Q: The starting design is an 86-residue minibinder against bacterial peptide methionine sulfoxide reductase MsrA. How does it sit on the target?

Target: MFNFLKRRDLPTPTEALPGRSAPIPTAERHFINGRSLQPPYPDGMERAVFGLGCFWGAERKFWQMGDGVWITAAGYTAGLTPNPTYEEVCSGMTGHNEVVLVVFDPKTITYEDLLKTFWESHDPTQGMRQGNDAGTQYRSGIYVFGEDQRHAAEASKAAYSQALADRGYGPITTEILDAGPFYFAEDYHQQYLAKNPGGYCGLGGTGVTCQIGTGIAAE

Starting binder: NEYEKKVKKVKEVFTEKFVREMVKIYIQRMKKKGESVDFKEFAANLLENPPDRYKHLNLSDEEIFEIILEQYKDLFEEVVKEEEKQ

A: Binder helix 2 lays F18, E21, M22 and I25 around target E87, while helices 3 and 4 meet the target's N-terminal F2, F4 and L5. Between those two helices, a binder loop puts D52 against target Y86 and Y138, R53 against target W56, and H56 against target Y200. All structures and binding outcomes here are predictions, not measurements. Each round builds on the parent sequence, the best design so far.

Q: What does binder substitution F18Q do in round 1?

A: It is expected to hurt badly and is dropped. In helix 2, F18 rests on target E87 and C90, whereas the glutamine variant cannot be placed reliably. A polar amide probably makes a poor replacement for the broad hydrophobic ring.

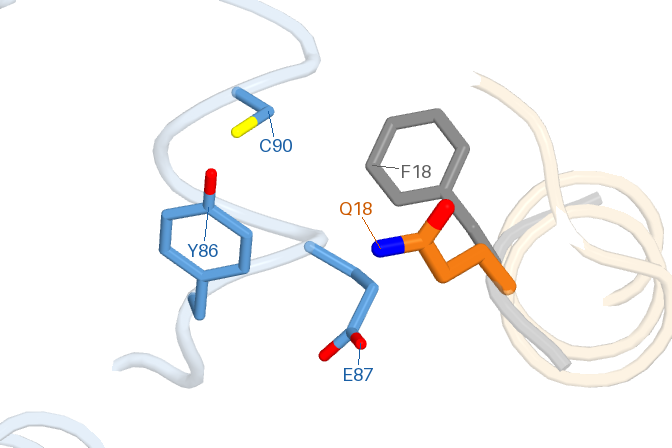
F18Q overlaid on the parent pose near target Y86, E87 and C90, with the old side chain gray, the new orange and target residues blue. These views use one predicted model apiece and draw its polar contacts as dashes; the text goes by what most predictions agree on, which may be fewer bonds.

Q: How does P50S fare in round 2?

A: It is inferior by the score, so proline stays. This binder loop residue only grazes target K6, and the serine variant has no dependable pose. That contact explains little, but proline's rigidity may hold the loop in shape.

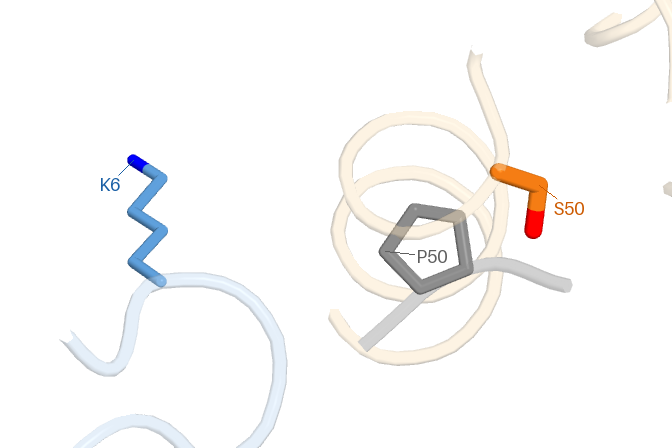
P50S beside target K6.

Q: And D52W in round 3?

A: It is predicted to diminish binding sharply and is discarded. Binder D52 nestles against target C54, Y86 and Y138, hydrogen bonding to both tyrosines despite the nearby negative charge of target E98. With tryptophan, the binder's placement becomes uncertain. The large ring probably neither fits here nor replaces those bonds.

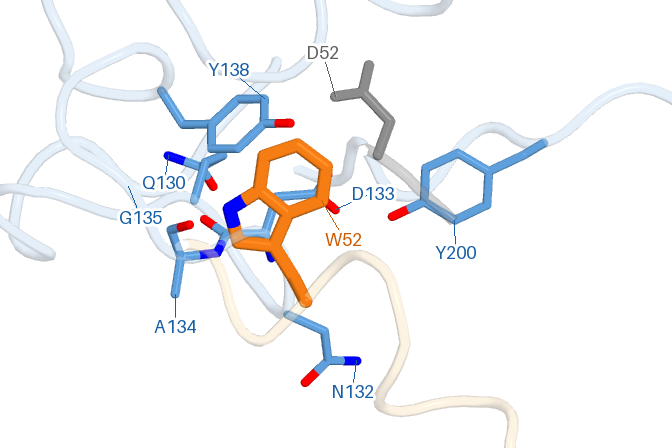
D52W overlaid on the parent pose, with target residues including D133, Y138 and Y200.

Q: Round 4 brings R53N. What happens?

A: It is predicted to boost binding greatly and enters the parent sequence. In the binder loop, arginine leans on target W56. Asparagine lies against target Y200 and hydrogen bonds to that residue's backbone, while its own backbone bonds to target D133. Binder E48 also gains a backbone hydrogen bond to target K6. A compact amide seems to let the loop settle close to polar partners.

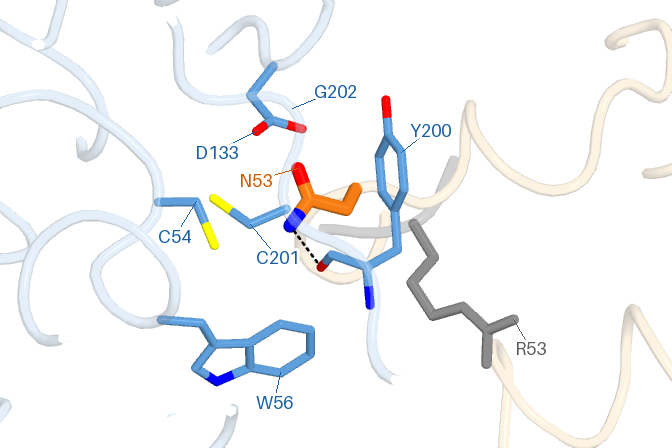
R53N among target W56, D133, Y200 and their neighbours.

Q: What about E48D with D61Y in round 5?

A: The pair is expected to hurt, and neither is kept. In binder helix 3, E48 touches target K6 and bonds to it through the backbone; the shorter aspartate holds no lasting contact. Position 61, in helix 4, holds none before or after. Binder N53 also stops packing against target Y200, and binder F65 against target F2. Shortening residue 48 is a plausible cause, but the two effects cannot be separated.

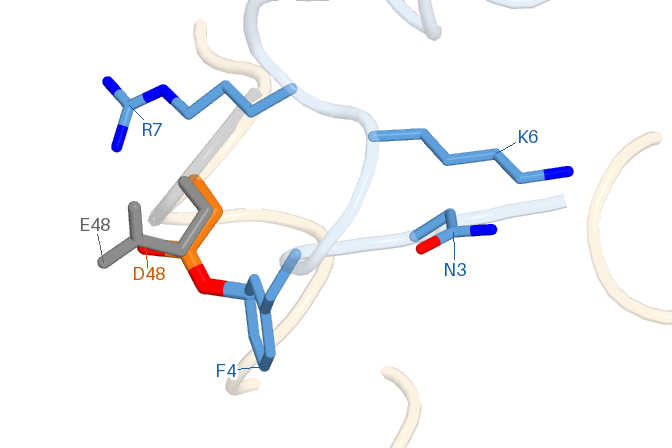
E48D near target N3, F4, K6 and R7.

Q: How does L47V compare in round 6?

A: It is superior by the score and joins R53N in the parent sequence. This helix 3 leucine has no persistent target contact, and valine merely brushes target F2. The contacts leave the gain largely unexplained.

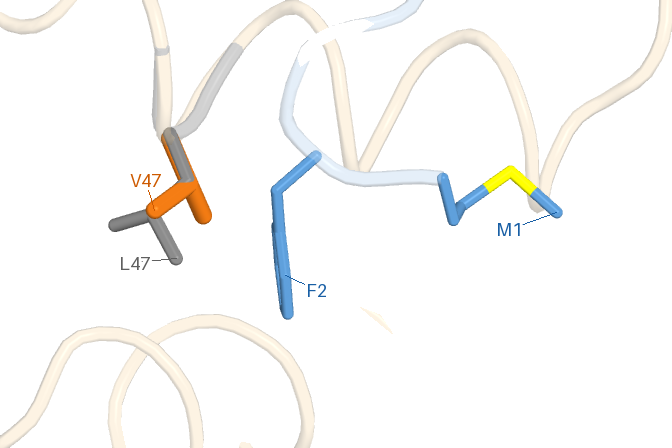
L47V beside target M1 and F2.

Q: Round 7 combines K17L and E48Q. What follows?

A: Together they are predicted to diminish binding greatly, so both are dropped. Leucine removes the salt bridge from K17, in binder helix 2, to target E87. Binder Q48 keeps the backbone bond to target K6 but packs against target F4 instead, and binder P51 meets target Y86. Losing the charge pair may matter, though neither substitution is isolated.

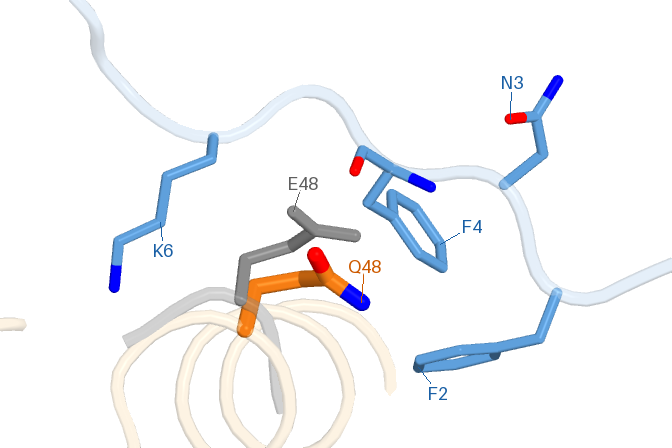
E48Q near target F2, N3, F4 and K6.

Q: What does R29L do in round 8?

A: It is about level by the score, and arginine remains. From helix 2, arginine touches target M93, while leucine also reaches target F4 and L17. Binder N45 gains a hydrogen bond to the backbone of target F4, but binder F65 leaves target F2. Wider hydrophobic contact need not bring a net gain.

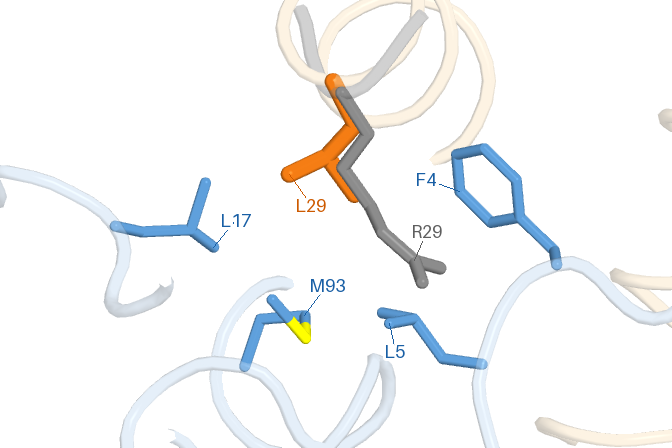
R29L among target F4, L5, L17 and M93.

Q: And E21D in round 9?

A: This substitution is expected to hurt severely and is not retained. Both acids sit against target E87 from helix 2, but aspartate brings its negative charge close to the target's, which suggests repulsion. Packing is also lost between binder E48 and target K6, and between binder N49 and target S91.

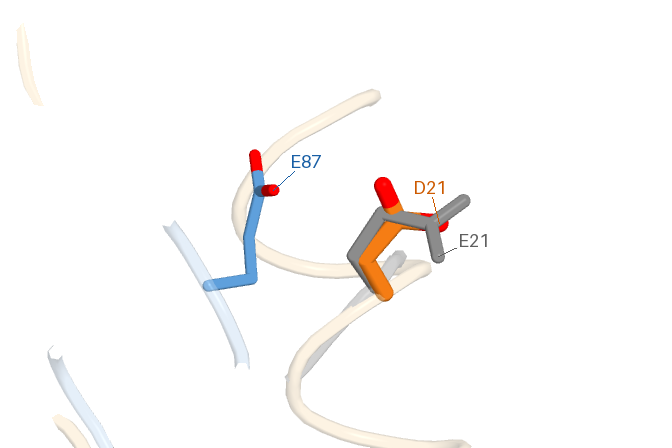
E21D beside target E87.

Q: What comes of N53D in round 10?

A: It is far inferior by the score, so asparagine stays. Aspartate still touches target W56, Y200 and C201, but the hydrogen bonds to target D133 and Y200 disappear. The binder shifts, and its E48 loses the bond to target K6. Unlike the amide, a carboxylate cannot donate a hydrogen bond, and target D133 may also repel it.

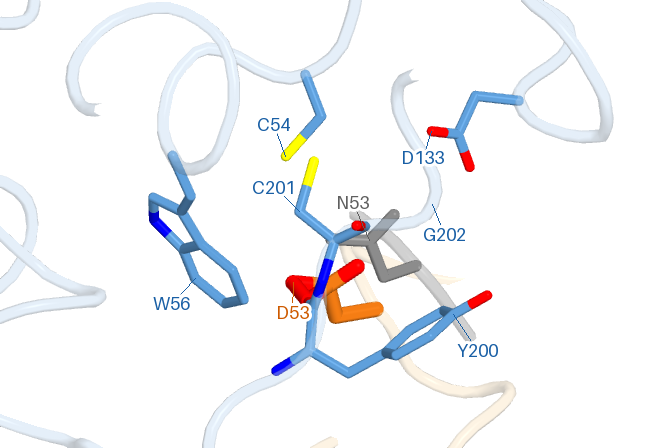
N53D with target W56, D133, Y200 and C201 nearby.

Q: Round 11 tries E41F. How does it fare?

A: It is predicted to diminish binding steeply and is set aside. The helix 3 glutamate has no stable target partner, whereas phenylalanine meets target F2. However, the binder moves: its I25 trades target E87 for S91, and its E48 lets go of target K6. The new aromatic contact may draw the binder into a poorer arrangement.

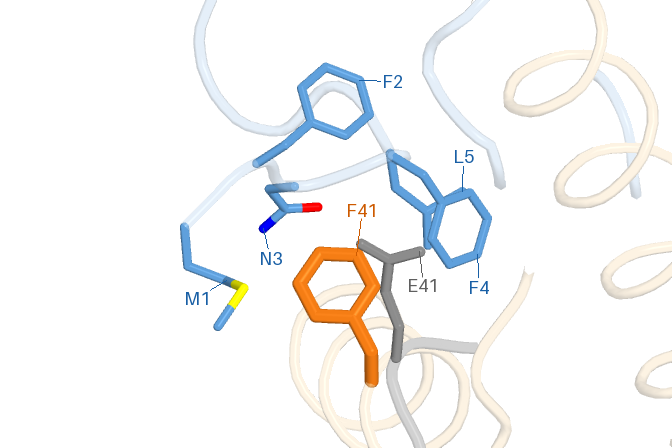
E41F beside the target's N-terminal residues M1 to L5.

Q: What about K17D in round 12?

A: It is expected to hurt, and lysine is retained. The salt bridge to target E87 vanishes with nothing in its place, and binder E48 no longer packs against target K6. Both replacements tried at binder position 17 remove the positive charge, which supports a role for that bridge.

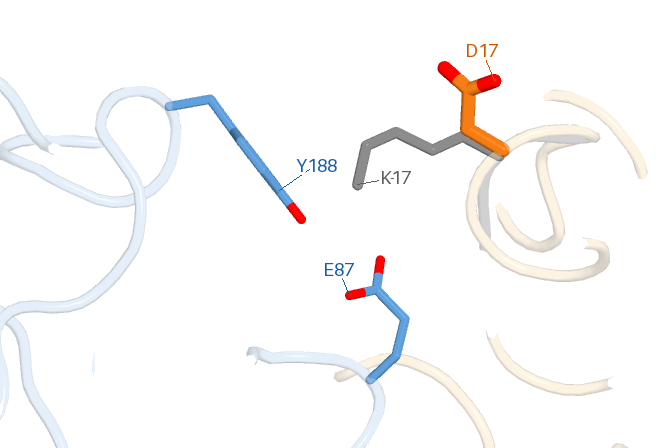
K17D near target E87 and Y188.

Q: And E48K in round 13?

A: Lysine is inferior by the score, so glutamate stays. Binder K48 preserves the backbone bond and packing with target K6 and adds contact with target F4 and L5, so lost contacts are not the explanation. A positive charge near target K6 may be unfavorable.

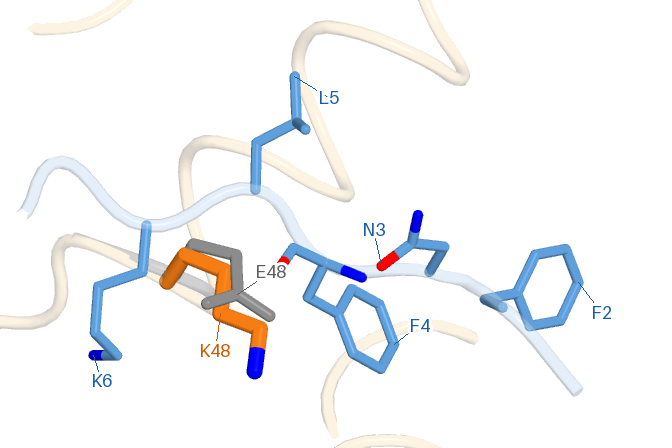
E48K alongside target F4, L5, K6 and their neighbours.

Q: What does Y26F change in round 14?

A: Predicted binding is essentially unchanged, and the parent sequence keeps tyrosine. Neither ring at this helix 2 position engages the target consistently. Binder K40 gains contact with target F2 while binder E48 loses its packing against target K6, hinting that this packing alone is not decisive.

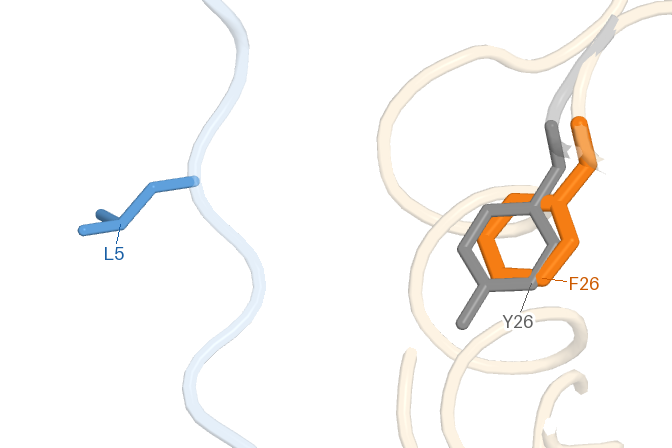
Y26F near target L5.

Q: Round 15 pairs K55G with H56M. What is the result?

A: The pair is expected to help, and both are carried forward. In the binder loop, K55 lies against target N132, whereas glycine only skims target Y200. Methionine takes over histidine's contact with that tyrosine. Binder K40 and P51 gain contacts with target F2 and Y86, respectively. Glycine may ease the loop's turn and flexible methionine may fit the ring better, but neither can be credited alone.

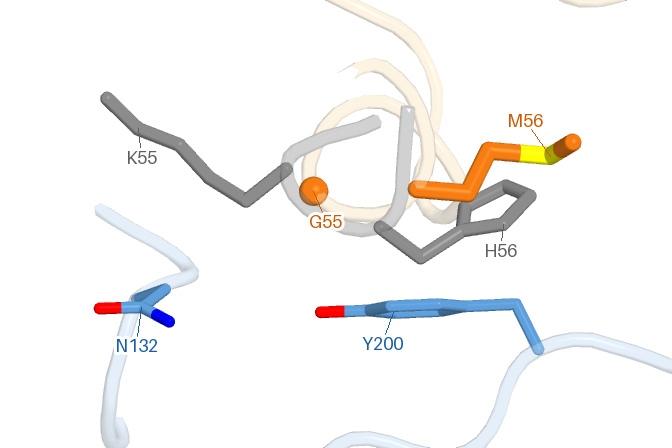
K55G and H56M beside target N132 and Y200.

Q: Which design is best overall?

A: The one carrying L47V, R53N, K55G and H56M. It is far superior to the start by the score, and its interface is predicted with confidence.

Final binder: NEYEKKVKKVKEVFTEKFVREMVKIYIQRMKKKGESVDFKEFAANLVENPPDNYGMLNLSDEEIFEIILEQYKDLFEEVVKEEEKQ

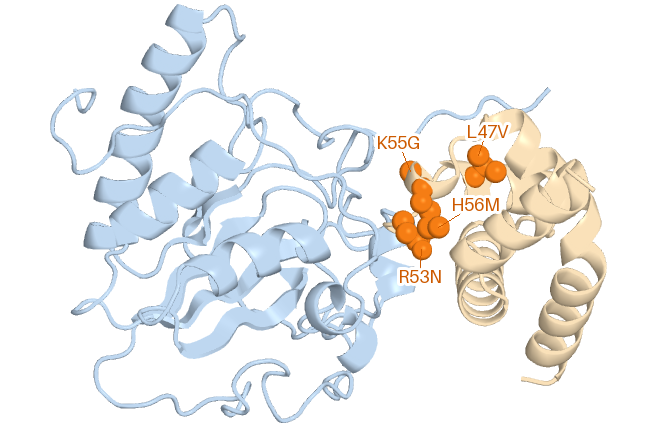
The final complex, with the target pale blue, the binder pale orange and side chains that differ from the start as orange spheres.

Q: What does this target want from a binder?

A: The predictions favor a helix that surrounds target E87, with aromatic F18, positive K17 and glutamate rather than aspartate at binder position 21. Hydrophobic binder residues M22 and I25 complete that face, though neither is varied.

In the binder loop, they favor proline at 50, a small hydrogen bond acceptor at 52 for target Y86 and Y138, a neutral amide at 53 near target W56 and Y200, and glycine together with methionine at 55 and 56. Facing the target's N-terminus, they prefer binder V47 and E48.

They disfavor a polar amide at binder position 18, a bulky ring at 52, arginine or aspartate at 53, and lysine at 48. Extra hydrophobic contact also calls for caution: leucine at 29 brings no predicted gain, and phenylalanine at 41 shifts the pose and is expected to hurt badly.